# Mutating a nanobody against an Alcaligenaceae chemotaxis protein

The target is a chemotaxis protein from Alcaligenaceae, or possibly one domain of it. Its site is mostly helical, with small hydrophobic patches set among polar and charged side chains.

Target sequence: MTTPAPMNRQQRRQLEQQRARQRAQRRVERPVHIPMMRKLRDQISLDMHLALARLRTAPHDDARTDLASTIHTVGVAIANNRRFAEELDHLNAGAEALQAYAASAPLTDEQLAVLAHTCAVIDTILGLIDVPTLWQAEKVAIALVRQQRAAQEQRA

Starting nanobody (VHH): QVQLVESGGGLVQPGGSLRLSCVASGFTFSPDNPAVPGWFRQAPGKEREGLSLIDVGPSGETSYSDSVKGRFTISRDNAKNTVYLQMNSLKPEDTAVYYCVAYLLRGGRIYEYWGQGTQVTVSS

Folding the sequences together gives this model.
């Protein structure tokens, strides 16, 4: 094994510049709460997959509500981002599958497969969006569902 | 089809005030159309920034980003299908194109609509 030759002045200056850029980029791009960000993503993912698993084994209004809430929240979070236009279509397909279940029809194997794909897409998205975006999106999703339920109650 | 049309932008001095309006068409702010309208802005060379949102249902709940909380007020007039943004204590940093946005929930789907934007310039 040979020892690498010492860097010259220009090479050392370039390395120092590269490290400075990486530190500046990391400060700009990394959220202050990186451990909280990963923990939050894992919790959302776990809750979502648990809800899907419950729907596979026994129909549950709570499991439908939990899964729909996650789909709507993440959907709002990406709705104004053209980078995620295809992913939003997948989330909407999942939401439509759950709407059919809420309309008193049993979920079909095809609808469950759509939901499983939706959950996989959401897992990818959760690695790409930040906590403030999720919190704001959750407020929008809650307000939309609250209005929908109020309208349904008025018709009843 | 759904349209959002902003108005009220323009040039204003630092410390001044401006009121933006957004008229929605193609749907109504009614119990049959769950909707959350709001305002975003985009300054030159920056990403779009969400500013404020309002639940146009009975709750009337509002939310604000930290950057405008206390200076900007969102409100609605459901009879006019209109949402407003009252902007007070304006700063040069508020210079941006301001967009009306609306999220709709229809048939289980989320829809997002944007207006064309209105320029706000805060300068001496």
């Amino acid at each position: 094994m040979t020892t690498p030759a010492p860097m010259n002045r220009q090479q050392r200056r370039q390395l120092e510049q590269q490290r400075a850029r990486q530190r500046a980029q990391r400060r700009v791009e990394r959220p202050v709460h990186i451990p909280m960000m990963r923990k939050l993503r894992d919790q959302i993912s776990l809750d979502m997959h648990l809800a899907l698993a419950r729907l596979r084994t026994a129909p549950h209004d709570d499991a439908r509500t939990d899964l729909a809430s996650t789909i709507h929240t993440v959907g709002v979070a990406i709705a104004n981002n053209r980078r995620f236009a295809e992913e939003l279509d997948h989330l909407n397909a999942g939401a439509e599958a759950l709407q059919a279940y809420a309309a008193s029809a049993p979920l079909t194997d095809e609808q469950l497969a759509v939901l499983a794909h939706t959950c996989a897409v959401i897992d990818t998205i959760l690695g790409l969006i930040d906590v403030p975006t999720l919190w704001q999106a959750e407020k929008v999703a809650i307000a939309l569902v609250r209005q929908q339920r109020a309208a349904q109650e008025q018709r009843a | 089809q759904v349209q959002l049309v902003e108005s009220g932008g323009g040039l204003v001095q630092p410390g001044g005030s401006l009121r933006l309006s957004c008229v929605a068409s193609g749907f109504t702010f009614s119990p049959d159309n769950p909707a959350v309208p709001g305002w975003f802005r985009q300054a030159p060379g920056k990403e779009r920034e969400g500013l404020s949102l309002i639940d146009v249902g009975p709750s009337g709940e509002t939310s604000y980003s930290d950057s405008v909380k206390g200076r900007f007020t969102i409100s609605r007039d459901n009879a006019k299908n209109t949402v407003y943004l009252q902007m007070n204590s304006l700063k040069p940093e508020d210079t941006a194109v301001y967009y009306c946005v609306a999220y709709l929930l229809r048939g289980g789907r989320i829809y997002e609509y944007w207006g064309q934007g209105t320029q706000v310039t805060v300068s001496s």

Numbering runs sequentially along each chain and follows no antibody scheme. All structures here are modelled, and all binding effects are computed from them rather than measured. Each candidate is compared with the working design, meaning the best so far, which at first is the starting nanobody.

## CDR1 and CDR2 along the target's C-terminal helix

The first candidate, P34G, is predicted to bring a large loss in target engagement. In CDR1, P34 rests against target L144, Q147 and Q148, whereas the glycine variant cannot be placed reliably. Glycine removes the ring and frees the backbone, so both packing and loop shape may suffer.

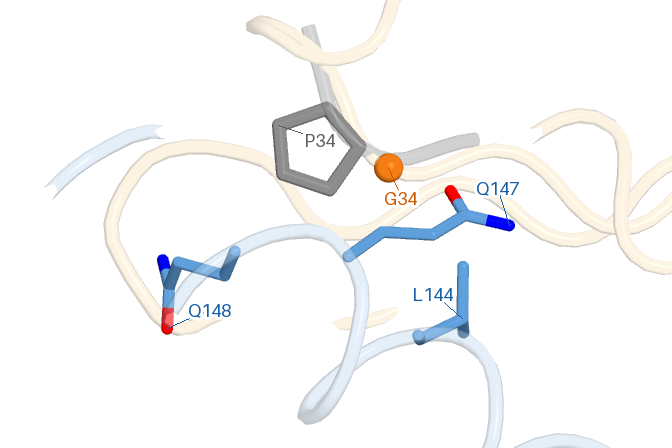
P34G beside target L144, Q147 and Q148, with the old side chain in gray, the new residue in orange and the target's residues in blue. Only one of the repeated predictions is pictured each time, with dashes for its possible hydrogen bonds; only those that persist from model to model count as bonds in the text.

With D55I in CDR2, the complex is expected to form less readily. D55 lies against target A143, forms a salt bridge with R146 and hydrogen-bonds to Q147. Isoleucine cannot make those polar bonds and only grazes K139 and A143. Binder S63 gains a hydrogen bond to target K139, but binder E61 loses its salt bridge to R146, and binder P34 and I110 come away from L144 and H72, respectively.

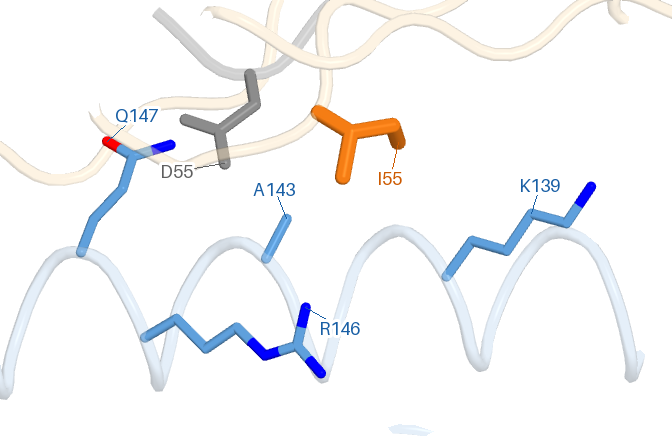
D55I with target K139, A143, R146 and Q147.

The D32E variant's estimated affinity is close to that of the working design, so D32 stays. This CDR1 aspartate pairs with target R155, while the longer glutamate just brushes A151. That salt bridge apparently contributes little, as is common for ion pairs exposed to water.

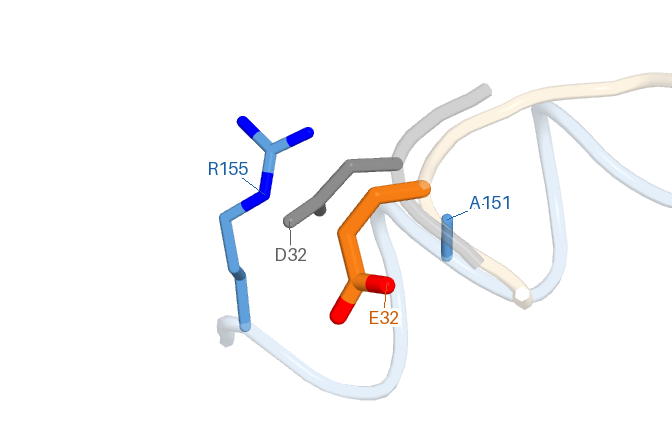
D32E with target A151 and R155.

Once P34L is made, the binder is predicted to grip far more loosely. No dependable pose replaces the fit of proline against target L144, Q147 and Q148. Leucine is amply hydrophobic, which suggests that proline's compact shape or backbone restraint is what counts.

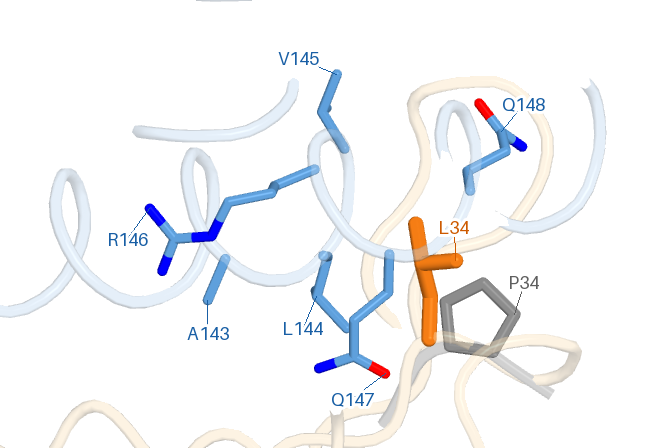
P34L, laid onto the earlier design's pose, beside target A143 through Q148.

## The hydrophobic residues of CDR3

For Y103I, the computed result is a large loss of engagement. Binder Y103 spans target V76 and V140, which are far apart in sequence, and the isoleucine variant has no well-defined placement. A shorter, branched side chain probably cannot cover that surface as an aromatic ring does.

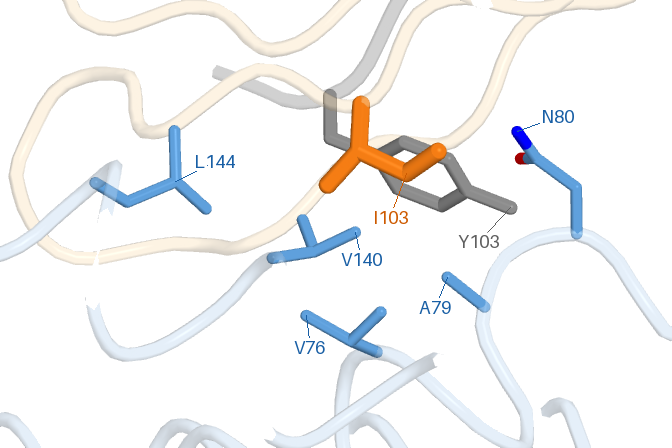
Y103I with target V76, A79, N80, V140 and L144.

If the binder takes L105R, the modelled complex forms far less readily. L105 nestles among target H72, L144 and Q148, but with arginine the binding geometry is uncertain. The likely difficulty is fitting a long, charged group where leucine offers a compact nonpolar surface.

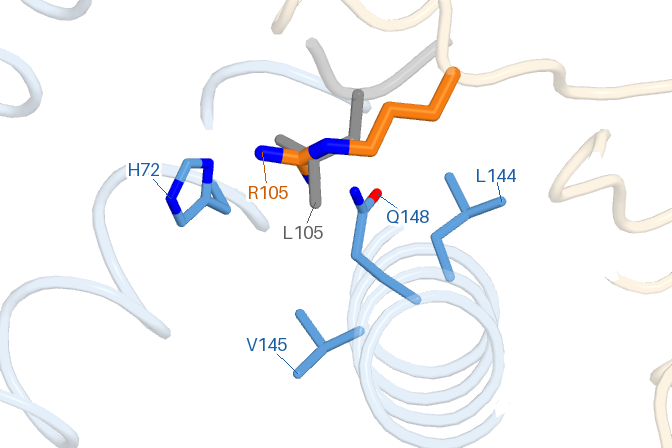
L105R with target H72, L144, V145 and Q148.

## The loops around target R146 and Q147

The D55E candidate's affinity is estimated to be far below the working design's. Glutamate keeps the charge, yet no trustworthy pose shows it reproducing aspartate's bonds to target R146 and Q147. Taken with D55I, this suggests that the position needs both a carboxylate and a short reach.

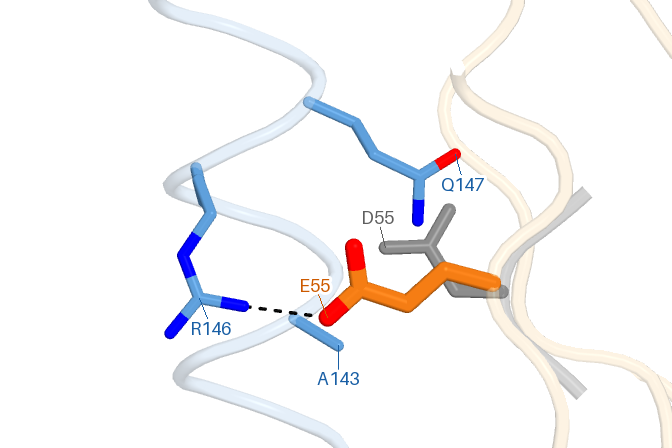
D55E with target A143, R146 and Q147.

With G57P in CDR2, the expected grip is much looser. G57 only skims target Q147, so direct contacts do not explain the drop, and the variant has no reliable pose to inspect. Proline may forbid a backbone conformation that the loop needs.

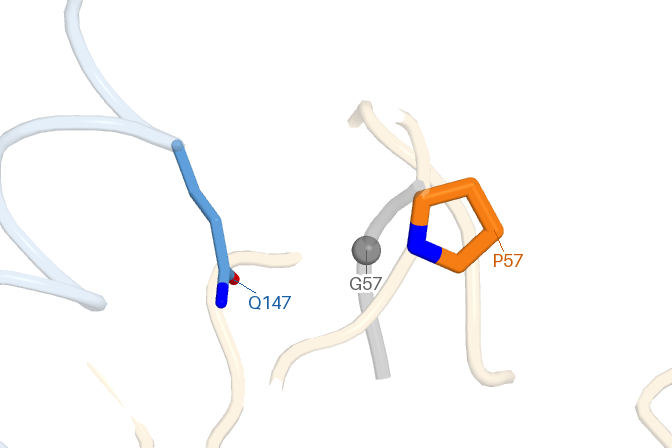
G57P with target Q147.

S59Y gives a predicted loss of engagement. Serine and tyrosine both lie against target R146 from this CDR2 position, but in the variant binder D55 loses its salt bridge to that arginine. The bulky ring plausibly disturbs its neighbour's interaction while keeping its own.

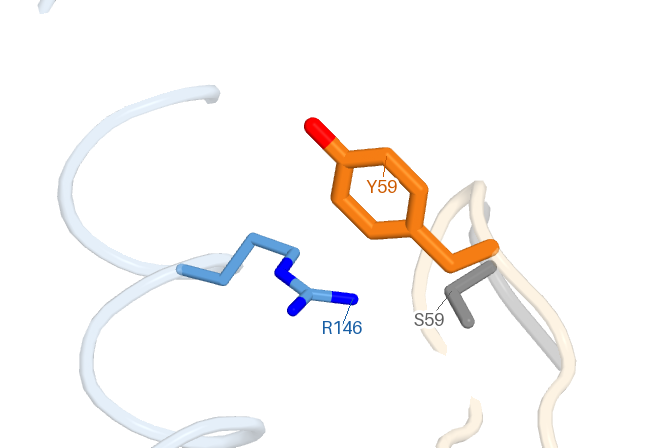
S59Y with target R146.

After A35G in CDR1, the complex is expected to form far less readily. A35 hydrogen-bonds to target Q147 through its backbone, which glycine could also do in principle, yet the variant finds no convincing placement. The methyl group may help hold that backbone in position.

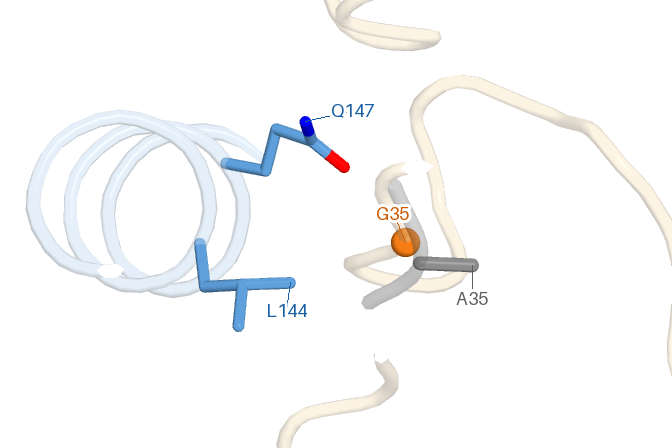
A35G with target L144 and Q147.

The P58S variant has about the same estimated affinity as the working design and is not carried forward. Neither residue makes lasting contact with the target from this CDR2 position. Unlike P34, this proline seems replaceable.

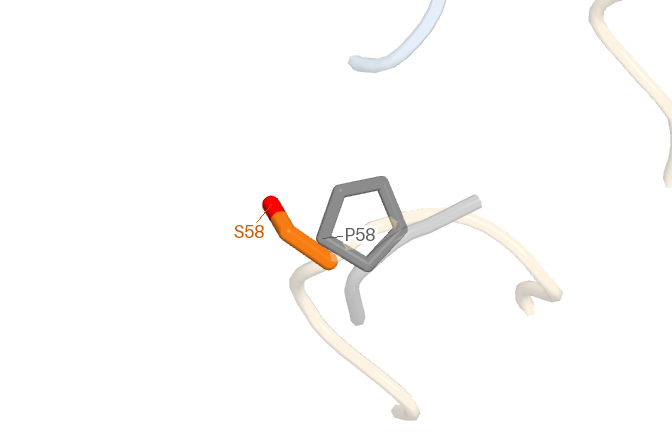
P58S, with no target residue close enough to be drawn.

## The target surface from H72 to Q99, and the CDR1 flank

Once G108A is made in CDR3, the binder is predicted to grip far more tightly, and this becomes the working design. Glycine makes only glancing contact with target H72, A95 and Q99. Alanine settles against A95, E96 and Q99, and its backbone hydrogen-bonds to H72.

Nearby, binder G107 gains a backbone hydrogen bond to target Q148 and binder R109 gains a salt bridge to D89, although binder L53 leaves V140. A reasonable reading is that the methyl group fills a small gap and steadies the loop, helping its neighbours engage.

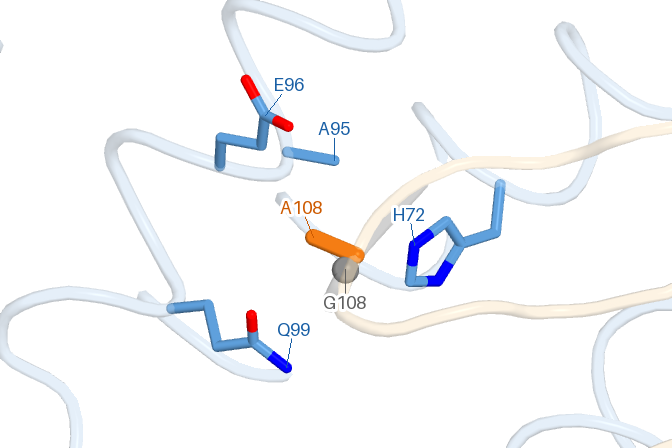
G108A with target H72, A95, E96 and Q99.

E112W, also in CDR3, brings a large predicted improvement and joins G108A in the working design. Glutamate lies against target A79 and N80 and hydrogen-bonds to the N80 backbone. Tryptophan gives up that bond but keeps the packing, and binder Y103 now reaches A79 too. Meanwhile, binder L53 loses contact with target Q136, and binder W114 with N80.

The contacts alone do not explain so large a gain. The broad indole may cover this patch better, without the cost of stripping water from a carboxylate.

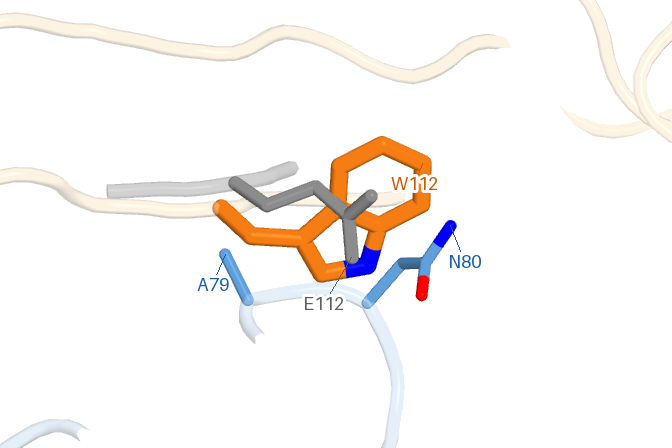
E112W with target A79 and N80.

With A108Q, the complex is predicted to form about as readily as before, so alanine stays. Glutamine preserves the backbone bond to target H72 and the packing against A95, E96 and Q99. It adds a side-chain hydrogen bond to H72, but binder L105 loses contact with that histidine, and the effects may cancel.

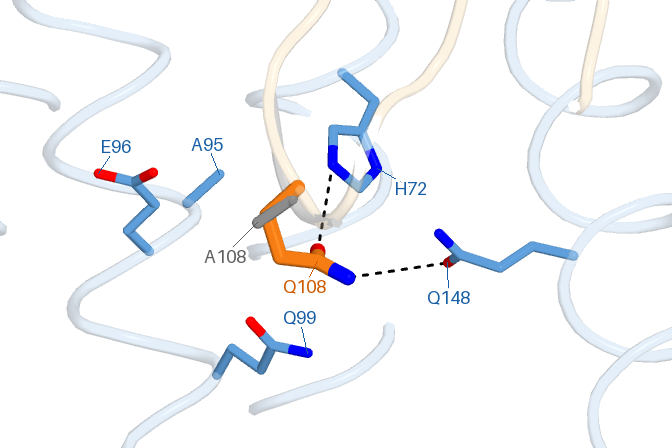
A108Q with target H72, A95, E96, Q99 and Q148.

The P34E candidate's estimated affinity is far lower than the working design's. Proline's seat on target L144, Q147 and Q148 gives way to an unresolved binding mode. Flexible, hydrophobic and acidic replacements all fare poorly at this CDR1 position, which points to the ring itself.

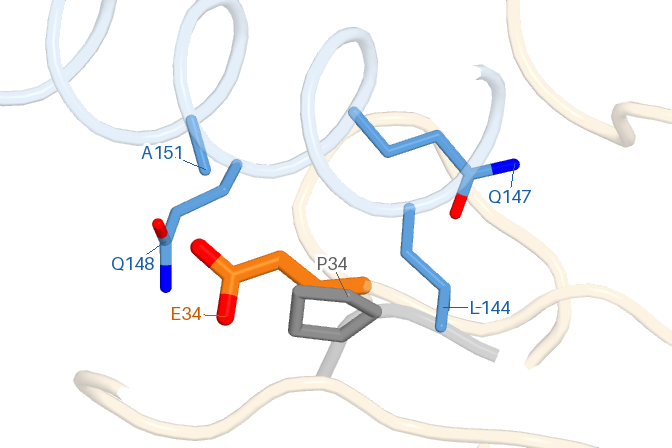
P34E with target L144, Q147, Q148 and A151.

Once A108G is made, the modelled grip loosens, and alanine is kept. Glycine's backbone hydrogen-bonds to target H72 and Q99, but the packing against A95, E96 and Q99 disappears. Binder L105 also comes away from target V145 and Q148, and binder G107 loses its bond to Q148. Even with W112 present, a side chain at 108 appears to support the surrounding loop.

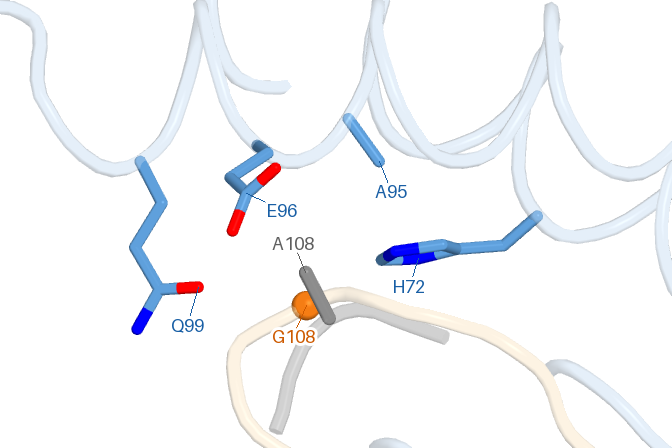
A108G with target H72, A95, E96 and Q99.

## The interface as a whole

The best design overall carries G108A and E112W, and its predicted binding is far better than that of the starting nanobody.

Final sequence: QVQLVESGGGLVQPGGSLRLSCVASGFTFSPDNPAVPGWFRQAPGKEREGLSLIDVGPSGETSYSDSVKGRFTISRDNAKNTVYLQMNSLKPEDTAVYYCVAYLLRGARIYWYWGQGTQVTVSS

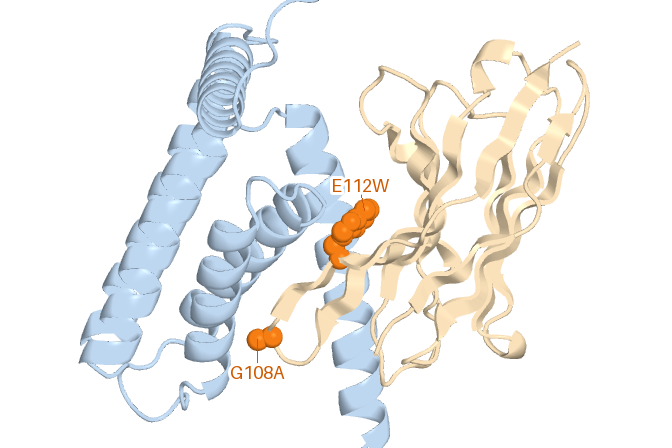
The whole final complex, with the target in pale blue, the binder in pale orange and the side chains changed by G108A and E112W as orange spheres.

Along the target's C-terminal helix, the predictions favor precisely shaped loops. That means proline at binder position 34 against target L144, Q147 and Q148, alanine at 35 presenting its backbone to Q147, and a short aspartate at 55 bonding to the same glutamine. In the final model, binder E61 supplies the salt bridge to target R146, though no candidate tests it directly.

In CDR3, they favor an aromatic ring at 103 over target V76, A79 and V140, and a nonpolar leucine at 105 between H72 and L144. Position 108 benefits from a side chain against target A95, E96 and Q99, with alanine sufficient and glutamine comparable. At 112, tryptophan is preferred to glutamate over target A79 and N80.

Binder positions 32 and 58 tolerate the mutations tried. The predictions argue against replacing P34, putting glycine at 35 or 108, lengthening or removing the acid at 55, and introducing proline at 57, a bulky ring at 59, a branched aliphatic at 103 or arginine at 105.